# Mutations in a minibinder against a transposase helix

The binder covered one face of a helix in the target, a transposase (the sequence may represent a single domain). This face carried a long strip of nonpolar side chains, bordered by polar and charged ones, several of them acidic. The binder was a 64-residue minibinder with two helices joined by a loop. All structures and mutational effects described here were computed predictions, not measurements.

Target sequence: MRKARFTEHQIIAVIKSVEGGRTVKDVCREAGISEATYYNWKSRYGGMEASDIKKIKDLEDENRRLKQMFADLSLENRALKDVIEKSFKTSL

Starting binder: MSSWEIYKFFYEFALAIAREAREALENHPDLPPDARRLVEFMIRRLDRRQRILRREIRRNARRQ

Folding the sequences together gives this model.
């Protein structure tokens, strides 16, 4: 089955090769990508270092965990409120 | 809002829910058995979340 063809490290390496003086045409040919793909990568990842990739992935993972935790706590709070209200409604 | 402040908010949210759940058990001994088990399960799960959140708060404070 299909997994990502290129890692972010490989993408940054392609961009850095061009920045280091190689032609876009040559680098794309060697990597097996279109020049359109290269320019999409440069737009998305340009100016980044390999160390920045880890930071971004860590932030994305943390964001996902925080969103999940908020959803879980909100659902637990609502479930508790429902139990309390249904069980204790007769306390008029 | 920083990551530390977000974890602190979630920690206090979990504490408040657990406090309310414990009060419900204490104030309503006539809860149906299934409702009592659900609330007790929720308390255990919230206590685990509080421990995880304390660890994350401590970890993020050190990254300053």

Each mutant was made from, and compared with, the running best, initially the starting binder. All mutated positions belong to the binder.

## I17W

Binder I17, in helix 1, lay against target L73 and N77. Next to the running best, the I17W mutant was predicted to bind worse. It could not be placed reliably on the target, possibly because the indole was too bulky for this site.

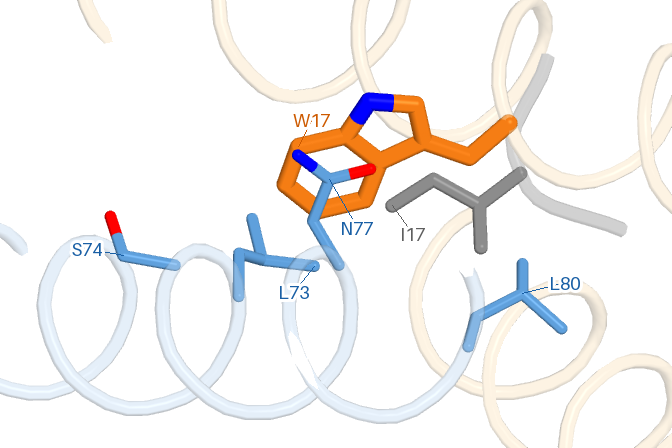
I17W with target L73, S74, N77 and L80; close-ups show the old side chain in gray, the new one in orange and target residues in blue. Throughout, dashed lines are the polar contacts of just the one model drawn; the text goes by what most predictions agree on, which may be fewer bonds.

## H28Y

Binder H28, in the loop, rested on target F88. Checked in silico, H28Y looked neutral. The tyrosine reached target I84 as well as F88, but the added contact brought no evident benefit, and the mutation was not kept.

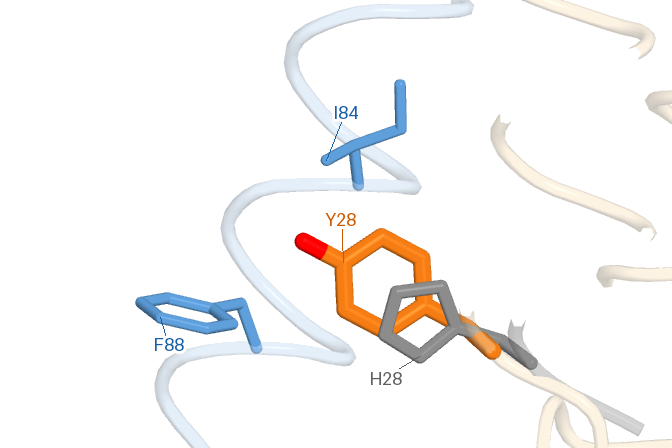
H28Y with target I84 and F88.

## S3A/E40Q

Binder S3, in helix 1, grazed target E62, while E40, in helix 2, had no stable partner on the target. Swapping in S3A/E40Q left predicted binding about level with the running best. Neither new residue engaged the target steadily, suggesting that both positions were peripheral. The pair was set aside.

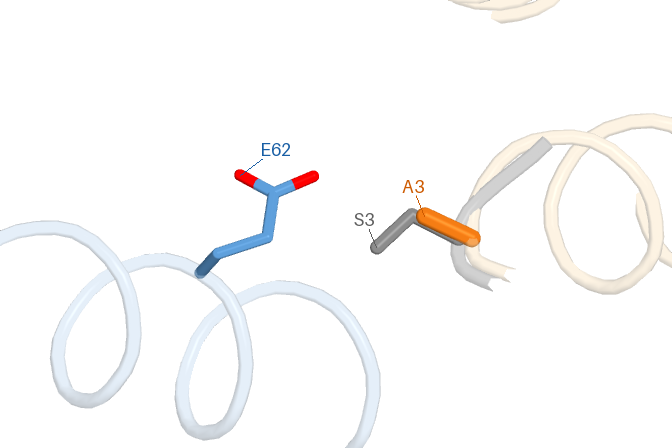
S3A with target E62.

## L46F/R49D

In binder helix 2, L46 brushed target L73 and E76. Nearby R49 packed against target D72 and L73 and formed salt bridges with D72 and E76. With L46F/R49D in place, the binder was predicted to underperform the running best. No reliable binding mode emerged. Aspartate may have been repelled by the acidic patch, but this mutant could not separate that effect from the bulk added at 46.

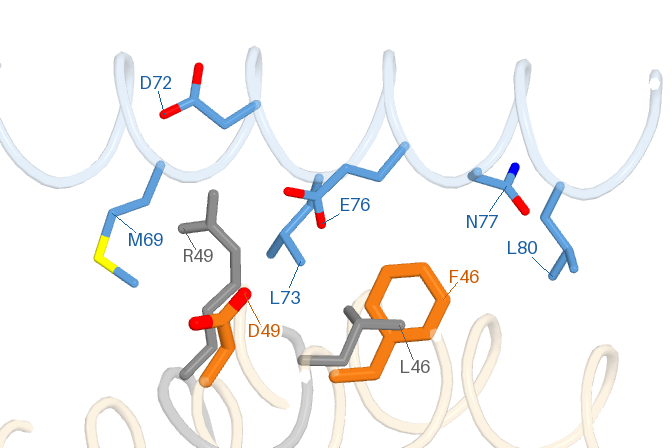
L46F/R49D with target M69, D72, L73, E76, N77 and L80.

## H28Y/R49Y

This mutant replaced both the loop histidine on target F88 and the arginine bridging target D72 and E76. Relative to the running best, it was predicted to bind about equally well, and it was not retained. Binder Y28 only skimmed target I84, S87 and F88. Y49 packed against target M69, D72 and L73 and hydrogen-bonded to D72, which may have offset the lost salt bridges.

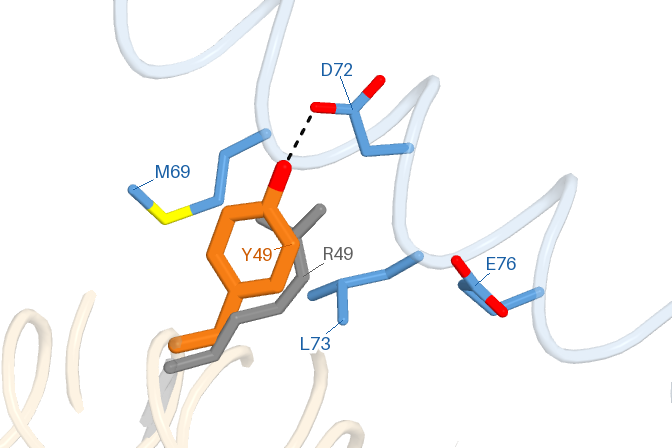
R49Y with target M69, D72, L73 and E76.

## A21V/L38M

Binder A21, in helix 1, sat against target L80, and L38, in helix 2, lightly touched target V83. Evaluated in silico, A21V/L38M looked like a downgrade. Its position on the target was uncertain. The branched valine may have crowded target L80, although a contribution from L38M could not be excluded.

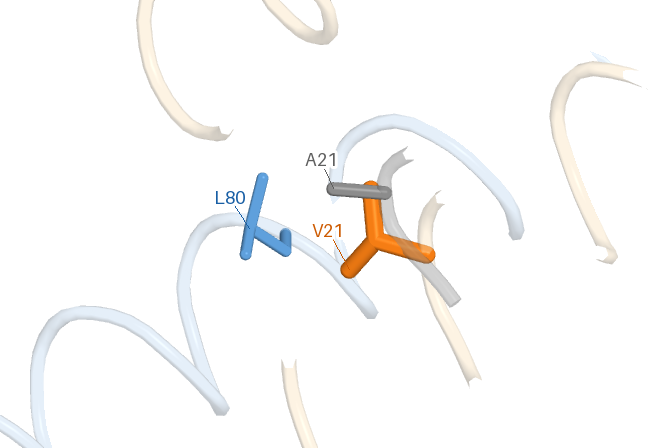
A21V with target L80.

## L46F

Binder L46, in marginal contact with target L73 and E76, was next mutated alone. Introducing L46F gave a weaker predicted binder, with no dependable placement. The phenylalanine was therefore unfavorable even without R49D, perhaps because its rigid ring did not fit where leucine had.

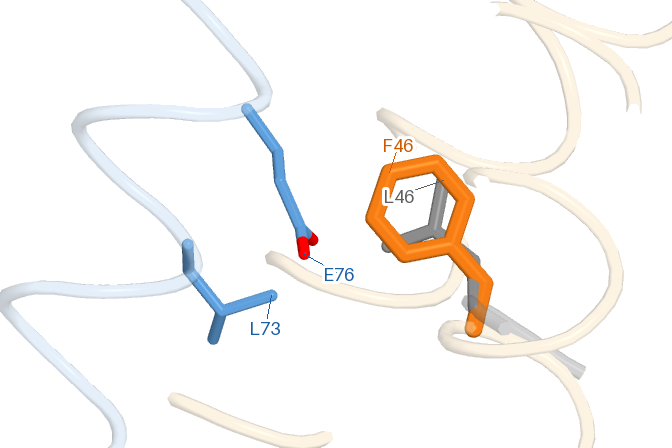
L46F with target L73 and E76.

## F10M/L31F

Binder F10, in helix 1, contacted target L66, M69, F70 and L73, while loop residue L31 grazed target S87. With F10M/L31F in place, the modelled binder appeared to match the running best, which remained the starting design. M10 kept the phenylalanine's partners except target L66, and F31 lay against target I84 and S87. Gains elsewhere, such as binder V39 on target V83, may have balanced losses, such as binder I17 on target L73.

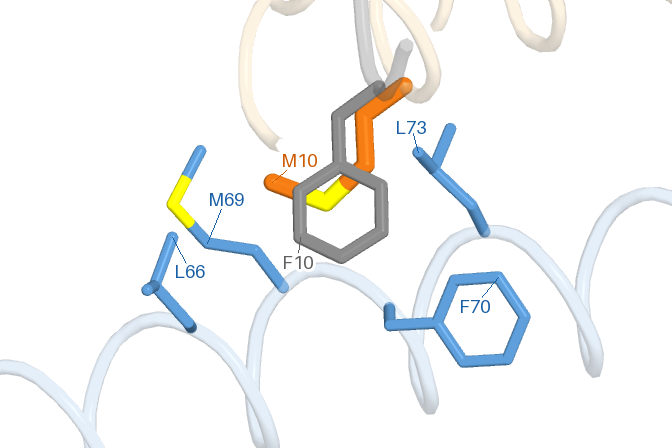
F10M with target L66, M69, F70 and L73.

## A14H/A21L

In binder helix 1, A14 just reached target L73, and A21 met target L80. Compared with the running best, A14H/A21L was predicted to bind worse, and no well-defined complex was obtained. As with A21V/L38M, enlarging a target-facing alanine may have prevented close approach of the helices, but neither mutation was tested alone.

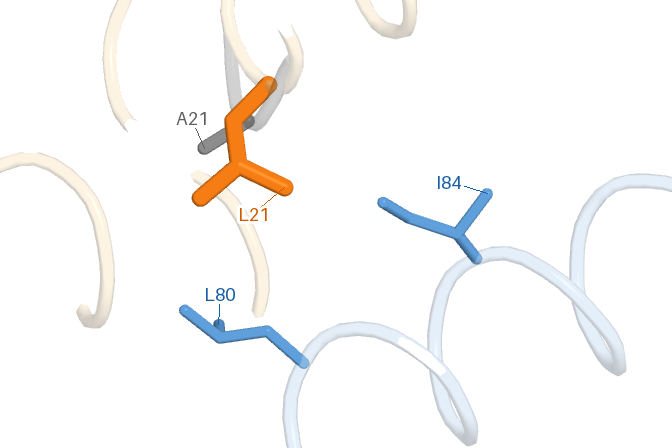
A21L with target L80 and I84.

## F10L

Binder F10 occupied the nonpolar patch formed by target L66, M69, F70 and L73. Checked in silico, F10L looked like an upgrade, and it became the running best. Leucine gave up target L66, but binder F9 and F13 now packed against target F70, and binder A14 against target L73. A smaller residue may have let these neighbors settle closer. Methionine had brought no gain alongside L31F, so leucine's branched shape may also have mattered.

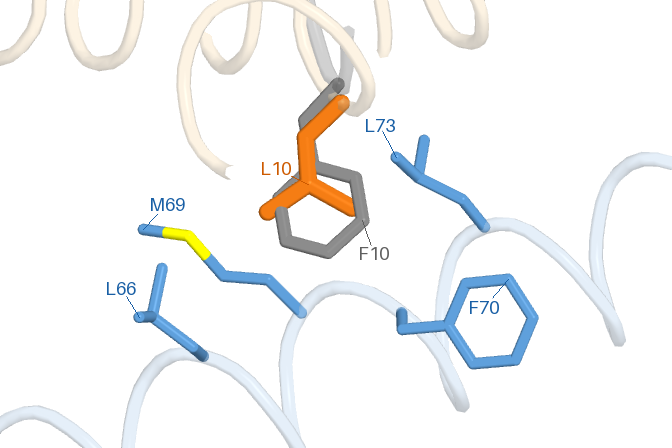
F10L with target L66, M69, F70 and L73.

## I6Q/A24L

Near opposite ends of binder helix 1, I6 contacted target L66 and A24 contacted target I84. Swapping in I6Q/A24L produced a stronger predicted binder, and both mutations were carried forward. Q6 stayed on target L66, and L24 spanned target I84 and F88, while binder E20 lost contact with I84. Wider nonpolar coverage by leucine was a plausible cause, although its effect was not separated from that of I6Q.

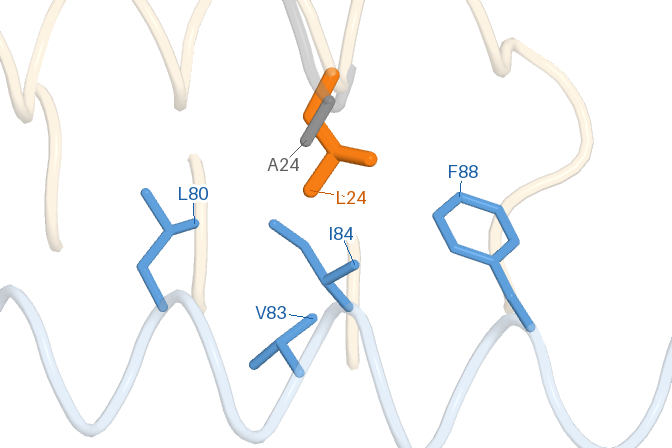
A24L with target L80, V83, I84 and F88.

## Y7W/F13W

In binder helix 1, Y7 packed against target E62 and L66 and hydrogen-bonded to E62. F13 by now lay across target F70, L73, S74 and N77. With Y7W/F13W in place, the binder was predicted to outbind the running best, which it replaced.

W7 retained the tyrosine's interactions, including the hydrogen bond, and added target R65. W13 kept the same partners as F13. In helix 2, binder V39, L46 and R49 gained packing on target V83, E76 and M69, respectively, while binder F9 and L38 lost theirs on target F70 and V83. The broader indole rings may have covered the helix more fully, but neither could be credited individually.

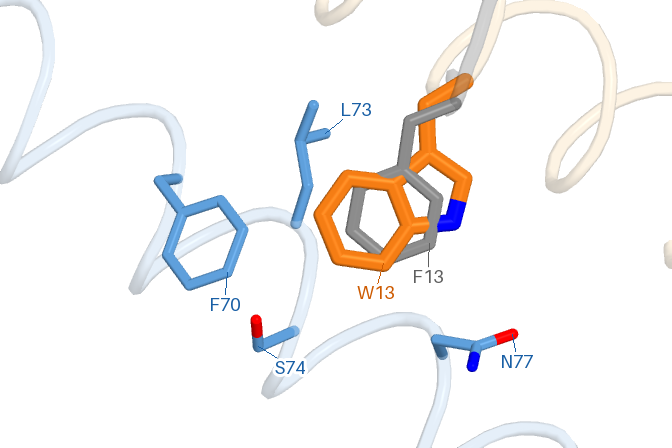
F13W with target F70, L73, S74 and N77.

## A35S/R49H

In binder helix 2, A35 skimmed target V83 and S87. R49 now packed against target M69 and D72, with a salt bridge to D72. Next to the running best, A35S/R49H was predicted to bind about equally well, and it was not adopted. S35 remained marginal. H49 lost the salt bridge but added target L73, and binder R45 gained packing on target E76, possibly an even exchange.

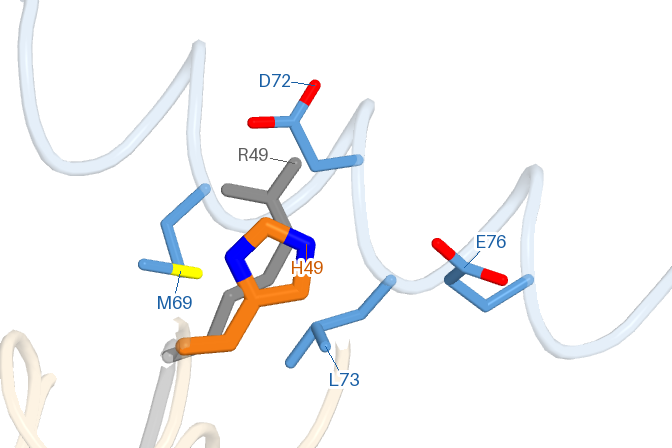
R49H, from A35S/R49H, with target M69, D72, L73 and E76.

## R49H

Binder R49, on target M69 and D72, was then mutated alone. Assessed in silico, R49H made little difference, and arginine was kept. Histidine again contacted target M69, D72 and L73 without a salt bridge. Together with H28Y/R49Y, this suggested that packing by a polar ring could stand in for the charge pair.

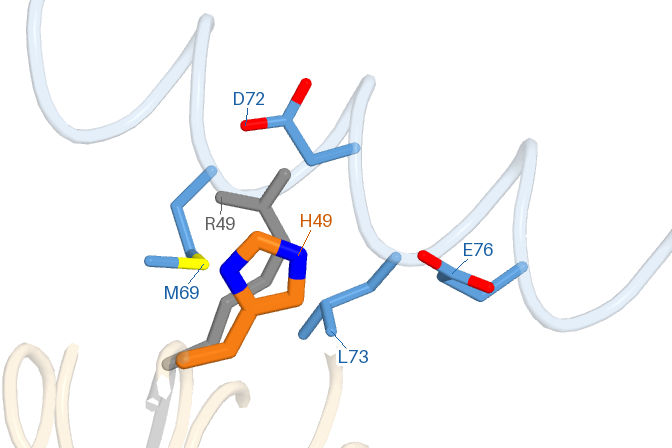
R49H with target M69, D72, L73 and E76.

## W13G/R49F

Binder W13 covered target F70, L73, S74 and N77, while R49 engaged target M69 and D72. Introducing W13G/R49F gave a far weaker predicted binder that could not be positioned with confidence. Glycine removed a large packing surface and generally destabilizes helices. Because other rings had been tolerated at 49, W13G was the likelier cause, although it was not isolated.

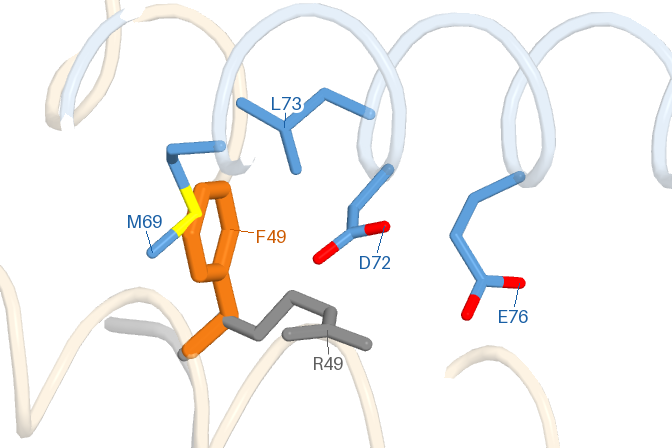
R49F, with the mutant laid onto the earlier design's pose, beside target M69, D72, L73 and E76.

## M42I

Binder M42, in helix 2, contacted target E76, A79 and L80. With M42I in place, the modelled binder appeared to match the running best, and methionine was retained. Isoleucine kept target A79 and L80 but lost E76. New packing by binder L38, V39 and R45 on target V83, L80 and E76, respectively, may have compensated.

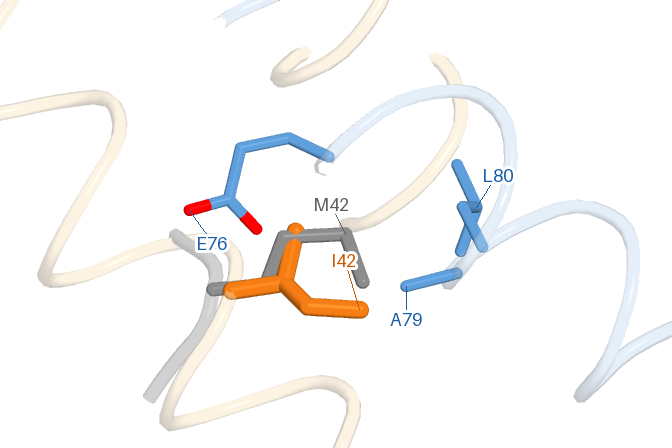
M42I with target E76, A79 and L80.

## I6Q/Y7W/F10L/F13W/A24L

The best design overall combined these five mutations, all in helix 1. It was predicted to bind far better than the starting binder, with moderate confidence in the modelled interface.

Final binder: MSSWEQWKFLYEWALAIAREARELLENHPDLPPDARRLVEFMIRRLDRRQRILRREIRRNARRQ

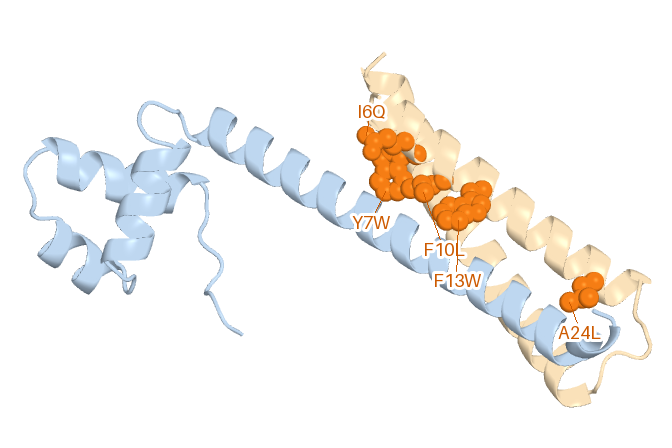
The final complex, with the target in pale blue, the binder in pale orange and side chains that differ from the start as orange spheres.

The predictions favored a binder whose first helix followed the target's nonpolar strip with closely fitted side chains. The clearest preference was leucine at binder position 10, against target M69, F70 and L73. Tryptophans at binder 7 and 13 were favored as a pair, the first donating a hydrogen bond to target E62 and the second covering the surface from F70 to N77. Leucine at binder 24, over target I84 and F88, was favored together with glutamine at 6.

Helix 2 tolerated methionine or isoleucine at 42, beside target A79 and L80, and arginine, histidine or tyrosine at 49, beside target D72. The predictions disfavored tryptophan at binder 17 and phenylalanine at 46. On the weaker evidence of paired mutations, they also argued against enlarging binder A14 or A21, removing the side chain at 13, and possibly placing an acid at 49, opposite the target's acidic edge.